# A nanobody interface with bacterial L-rhamnose mutarotase

The surface of bacterial L-rhamnose mutarotase covered by the nanobody combined helical stretches, a little β-strand and several loops. It mixed aromatic and methionine side chains with polar and charged groups, offering both nonpolar packing and hydrogen bonds.

Target sequence: MKRFGQVIKIKPEKLAYYRELHANPWKSVLDKIRECNIRNYSIFLLNDELLFAYFEYIGDNFEEDMQKMAADPETQRWWAETDPCQQPLELKEGEWWHTMEQIFYTK

Starting nanobody (VHH, 117 residues): QLQLVESGGGLVQAGGSLRLSCTASGSANRRGWFRQGPGKEREFVASIKIFTGETYYVDSVKGRFTISRDNAKNTLYLQMNSLKSEDTAVYYCAAGWGGFSDGFPHWGKGTRVTVSS

Computed backbone of the complex, before any changes:
């Protein structure tokens, strides 16, 4: 099992739409996430500015599962709605979500 | 494993143009170009979100370079215009999955671009 903590900015004018999308997620997207061995996927909002994501990966081949997710037409349609709402932190060029270092864990 | 194959590099005079291509063996929602000049660290050039078409450029290439894609051919392009000697580098195609990976975990072997004065 691998744990991921990630952060990104939300565009202020898109926050209400982003909340609506995640209050009414598409079943097909949720099914694909589960099929690709992602578990306990949570998104938290701080100060109407920052989104924090947490998820666990329980599969054997992360690259292969991410390729399956990216090939899924319904996931592609979902990303077409969510990506325009987000803004990278610009900590490193080329990043979208920034993956944070895990500094503590307990069962 | 996702494979990326670049082509289109070569020798070109300053002020000239060149188009790079990159074909991928599988799906990724983000694709991009990086470059490494002689004695320099690898630097970001441009990226595109494959499904929305949103593009991002480093300031030094804005207005001169255009990234685009052909989703039917799973191919990424970099049109380079008004080339300068400072653009001389090995250009790398890269791919990743926004929201689940840091930046671009997959890279091609590169194609060399030389801009002569």

All structures and outcomes here came from computed predictions, not from measurements. Residues were numbered sequentially along each chain rather than by an antibody scheme. Each candidate was built from, and compared with, the best design so far, called the baseline. The first baseline was the starting nanobody, which could not be placed on the target with confidence.

## The three binding loops and their flanks

The first candidate combined K49F in the nanobody's CDR2 with F104N in its CDR3, and its predicted binding was weaker than the baseline's. One edit exchanged a positive charge for an aromatic ring, the other a ring for a small amide. Neither design had a reliable pose, so contacts could not explain the loss.

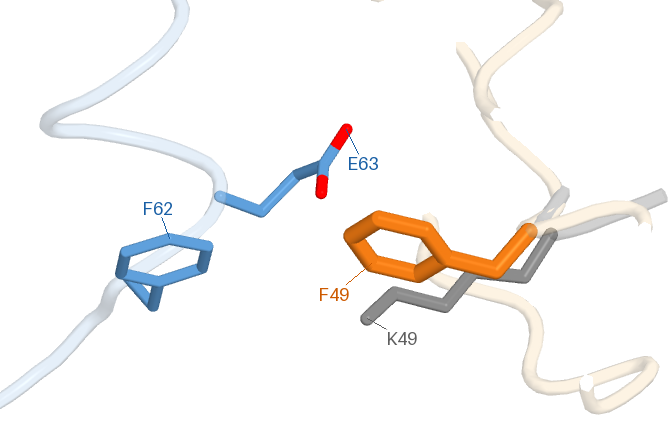
K49F near target F62 and E63, with the old binder laid onto the new pose; the old side chain is gray, the new one orange and the target's residues blue. These views use one predicted model apiece and draw its polar contacts as dashes; a bond that most other predictions lack is treated as absent in the text.

D102T with F104H, both in CDR3, was predicted to make the binder neither tighter nor looser. The pair removed a negative charge and introduced a more polar ring. The pose stayed uncertain, and the edits were not kept.

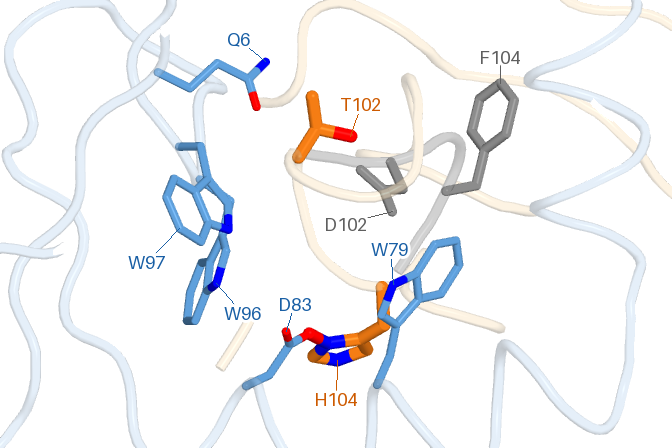
D102T and F104H with target Q6, W79, D83, W96 and W97, the old binder laid onto the new pose.

F51S was predicted to disfavor complex formation. Serine took a large nonpolar surface away from CDR2, which may have mattered for packing, although no dependable contacts were available to confirm this. F51 was retained.

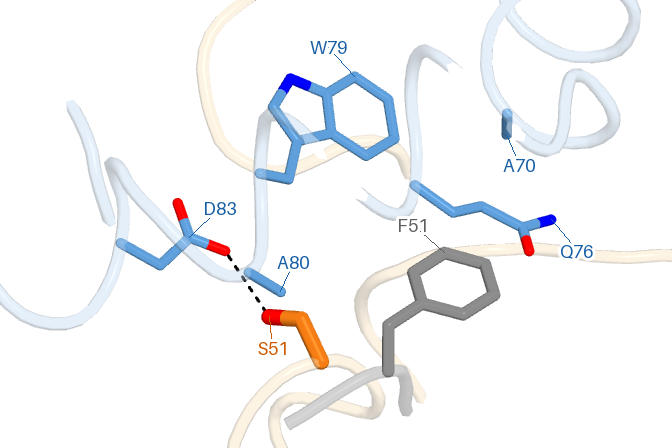
F51S with target A70, Q76, W79, A80 and D83.

F104Y was flagged as probably making no difference to computed affinity. Tyrosine preserved the CDR3 ring and added only a hydroxyl. The binder's placement remained unresolved, and the baseline kept phenylalanine.

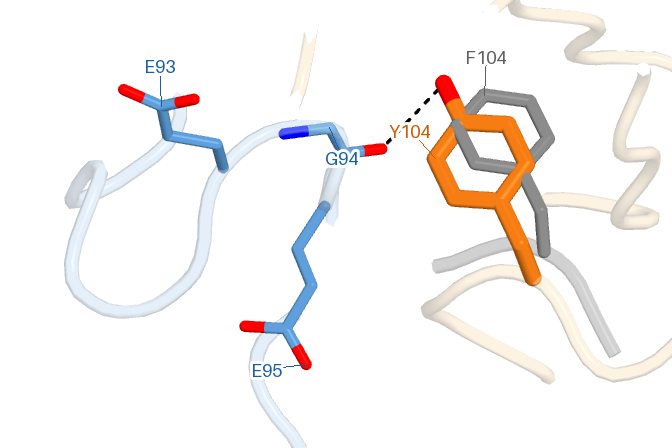
F104Y with target E93, G94 and E95.

The A28K candidate, built from the same baseline, was the weaker predicted binder. It replaced a methyl group in CDR1 with a long, positively charged side chain. Without a trustworthy pose, neither size nor charge could be singled out as the cause.

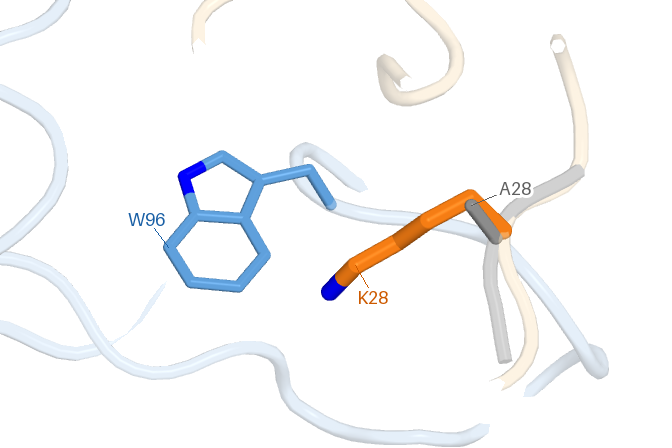
A28K near target W96, with the old binder superimposed on the new pose.

N29A in CDR1 with G99N in CDR3 left the modelled stability of the complex about unchanged. One loop lost an amide, while the other gained one in place of a flexible glycine. No contacts could be assigned, and neither edit was carried forward.

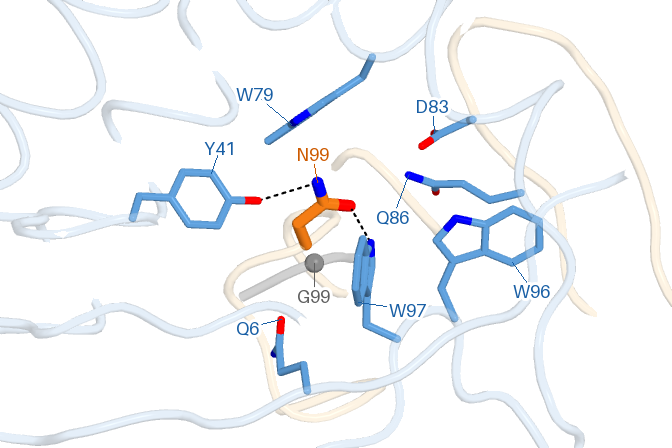
G99N with target Q6, Y41, W79, D83, Q86, W96 and W97.

For the candidate carrying Y56D and F100D, predicted binding fell below the baseline's. Two aromatic residues, one just after CDR2 and one within CDR3, became carboxylates. Lost packing surface or the cost of burying charge could have been responsible, but the poses were too uncertain to tell.

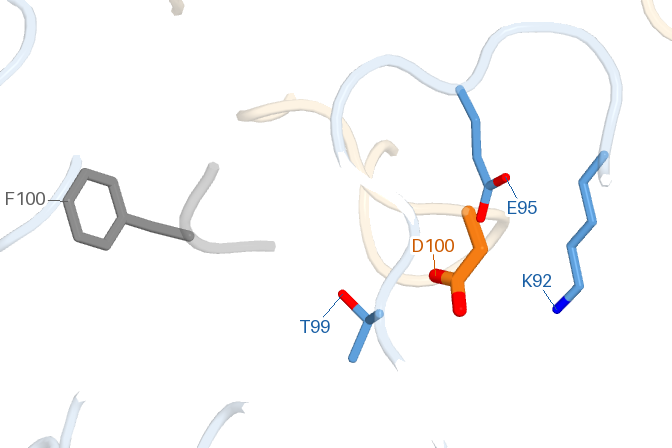
F100D near target K92, E95 and T99, with the old binder laid onto the new pose.

T52Q with G98R was expected to make a looser binder. Both edits enlarged a side chain, in CDR2 and CDR3 respectively, and arginine also added a positive charge. Their effects could not be separated, and the model again supplied no reliable contacts.

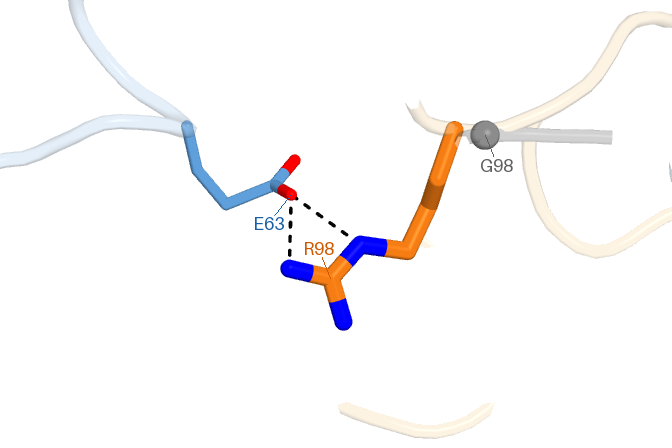
G98R near target E63, with the old binder superimposed on the new pose.

R30A with F100H disfavored complex formation in the prediction. CDR1 lost a long, charged hydrogen-bond donor, and CDR3 received a smaller, more polar ring. The pose was still unsettled, and the starting sequence remained the baseline.

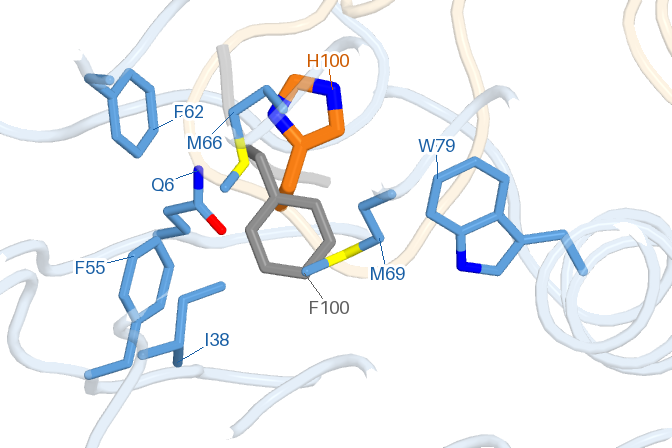
F100H with target Q6, I38, F55, F62, M66, M69 and W79.

## The middle of CDR3 and the CDR2 loop

T52S with F100P was flagged for a large gain in predicted affinity, and this candidate became the baseline. Where the starting design had offered no dependable contacts, binder P100 now lay against target I38, Y41, F55, M66 and M69, and its backbone formed a hydrogen bond with target Q6. In CDR2, binder S52 rested on target P84.

Proline's compact, nonpolar ring plausibly suited that hydrophobic cluster, and its restricted backbone may have helped to order a glycine-rich loop. Serine, one methyl group smaller than threonine, may have fitted more easily against the target's helix. Because the edits arrived together, neither could be credited alone.

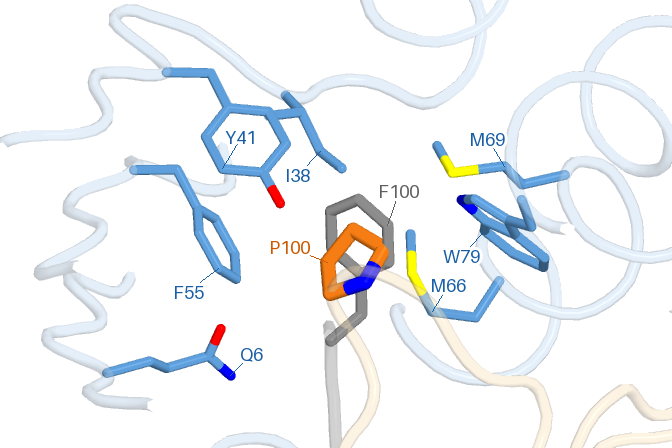
F100P with target Q6, I38, Y41, F55, M66, M69 and W79.

The G98A candidate was built from this baseline and was by far the weaker predicted binder. Binder G98 had only grazed target W79, whereas alanine packed against it. Elsewhere, binder S27 gained contact with target A70 and A71, and binder F44 gained a backbone hydrogen bond to target E93. However, binder W97 lost its hydrogen bond to target E63 and its packing against A70, while binder P100 parted from target Y41.

The added methyl group apparently shifted the loop, making new contacts at the expense of more valuable ones on either side. Glycine was retained.

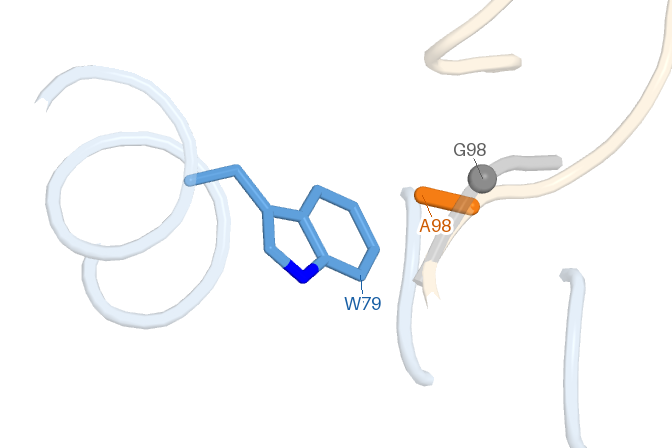
G98A beside target W79.

K49Q stabilized the modelled complex and was carried into the baseline. In CDR2, binder K49 had packed against target D83 and W96 and formed a salt bridge with D83. Glutamine replaced the salt bridge with a hydrogen bond to the same aspartate and stayed against W96. Binder R30 also gained packing with target E95, while binder D102 lost its contact with the target's W97.

A salt bridge is not automatically better than a neutral hydrogen bond, because charged groups are costly to strip of water. Beside a tryptophan ring, the amide may have satisfied target D83 at a lower cost than lysine did. The earlier phenylalanine could not have made such a bond, though it was tested only alongside another edit and on a different baseline.

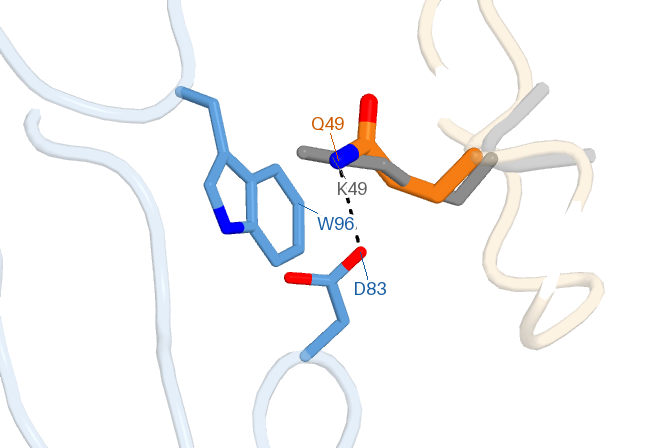
K49Q with target D83 and W96.

The next candidate carried G98S, and its predicted binding was far weaker than the baseline's. Glycine's glancing contact with target W79 gave way to an equally marginal one between serine and the target's W97. Further along CDR3, binder P100 lost its backbone hydrogen bond to target Q6, and binder S101 came away from target M66.

Thus a small polar side chain, like a small nonpolar one, disturbed neighboring contacts. Position 98 probably needed either the tight clearance or the backbone angles that glycine allows, a reading also compatible with the earlier pair containing G98R.

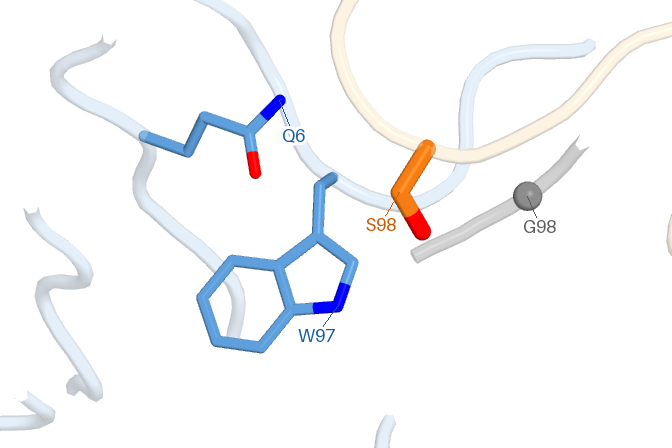
G98S near target Q6 and W97, with the old binder laid onto the new pose.

## CDR1 and the target loop around E95

R30M was predicted to make the nanobody a much looser binder. Binder R30 had formed a hydrogen bond to the backbone of target G94 and lain against E95 and W96. With methionine, the complex could no longer be modelled with confidence, so there were no new contacts to compare.

Methionine kept a long, flexible chain but lacked the guanidinium group. The result suggested that hydrogen bonding, and perhaps positive charge beside an acidic loop, mattered beyond packing alone. Arginine stayed in the baseline.

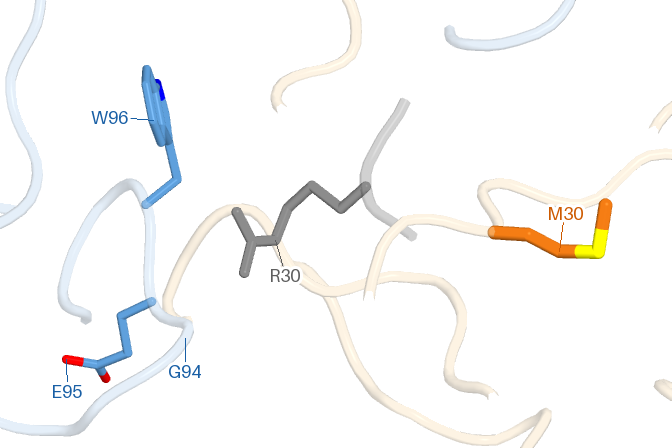
R30M with target G94, E95 and W96, the variant laid onto the earlier design's pose.

## CDR2 at target P84

S52H was predicted to disfavor complex formation strongly. Histidine packed against target P84 as serine had, but the nearby binder residue E54 lost its own contact with that proline. The bulkier ring may have crowded the CDR2 turn, although this modest change in contacts did not fully explain so large a loss.

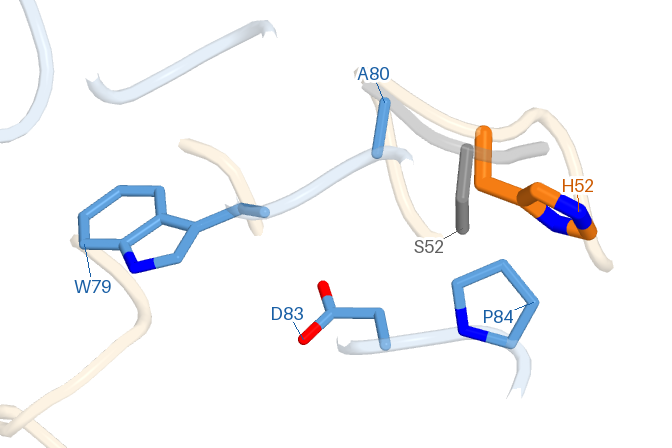
S52H with target W79, A80, D83 and P84.

S52N was flagged for a large loss of predicted affinity. Asparagine left target P84 and only brushed K11. The disturbance also spread: binder N29 lost its packing with target W79, binder R30 its packing with target E95, and binder Q49 its hydrogen bond to target D83.

Histidine and asparagine are both polar, so polarity alone seemed insufficient here. A preference for a very small residue would fit both results, as well as the paired edits that replaced threonine with glutamine or serine. S52 was kept.

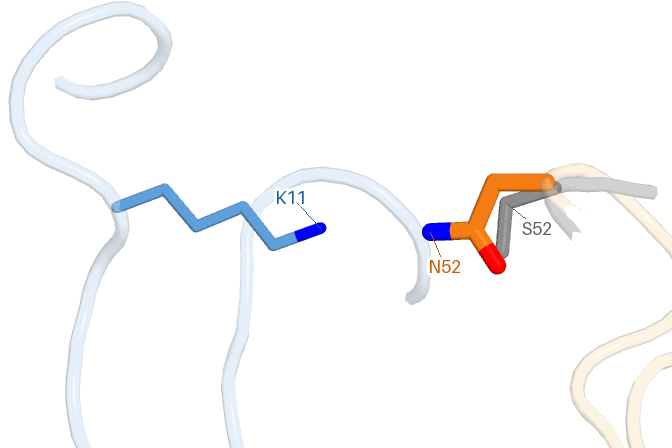
S52N near target K11, with the old binder superimposed on the new pose.

## CDR3 along the target helix from E63 to A70

The W97Y candidate was predicted to be neither a stronger nor a weaker binder than the baseline. Binder W97 had lain along target E63, M66, Q67 and A70 and formed a hydrogen bond with E63. Tyrosine preserved all of that packing but not the hydrogen bond. This suggested that covering the helix with an aromatic face mattered more than the polar contact. The baseline kept tryptophan.

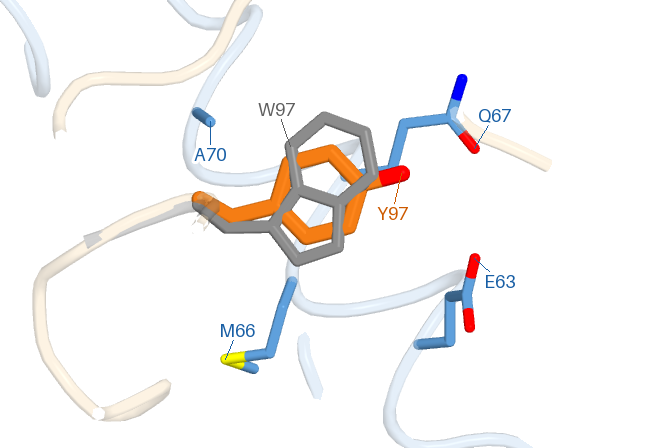
Binder W97Y with target E63, M66, Q67 and A70.

## The interface as a whole

The best design carried K49Q, T52S and F100P. Its predicted binding was far better than that of the starting nanobody, and its interface was modelled with confidence.

Final sequence: QLQLVESGGGLVQAGGSLRLSCTASGSANRRGWFRQGPGKEREFVASIQIFSGETYYVDSVKGRFTISRDNAKNTLYLQMNSLKSEDTAVYYCAAGWGGPSDGFPHWGKGTRVTVSS

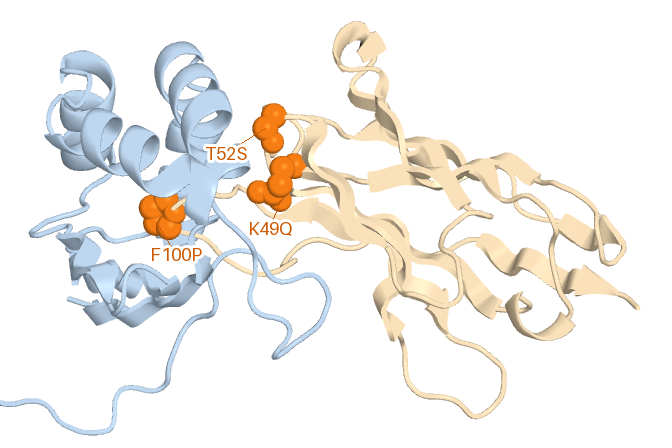
The whole final complex, with the target pale blue, the binder pale orange and the side chains that differ from the start shown as orange spheres.

In CDR3, the predictions favored glycine at 98 and an aromatic residue, tryptophan or tyrosine, at 97 against the target helix. They favored a compact proline at 100, packed against target Y41, F55, M66 and M69 with its backbone bonded to Q6, although its benefit was seen only together with T52S. In CDR2, they preferred a small serine at 52 against target P84 and a neutral glutamine at 49 between target D83 and W96. In CDR1, they preferred arginine at 30, reaching the backbone of target G94.

Other binder residues completed the modelled surface. F51 covered target Q76 and W79, consistent with the earlier cost of removing its ring. Binder N29 formed a hydrogen bond with target D83, binder E54 a salt bridge with target K11, and binder Y56 lay against target P88 and W96, but none of these three was edited alone.

The changes to avoid, according to the predictions, were adding even a small side chain at binder position 98, enlarging 52, removing the guanidinium at 30 and stripping the ring from 51. Overall, they favored aromatic packing and well-placed hydrogen bonds, supported by loop residues small enough to leave neighboring contacts intact.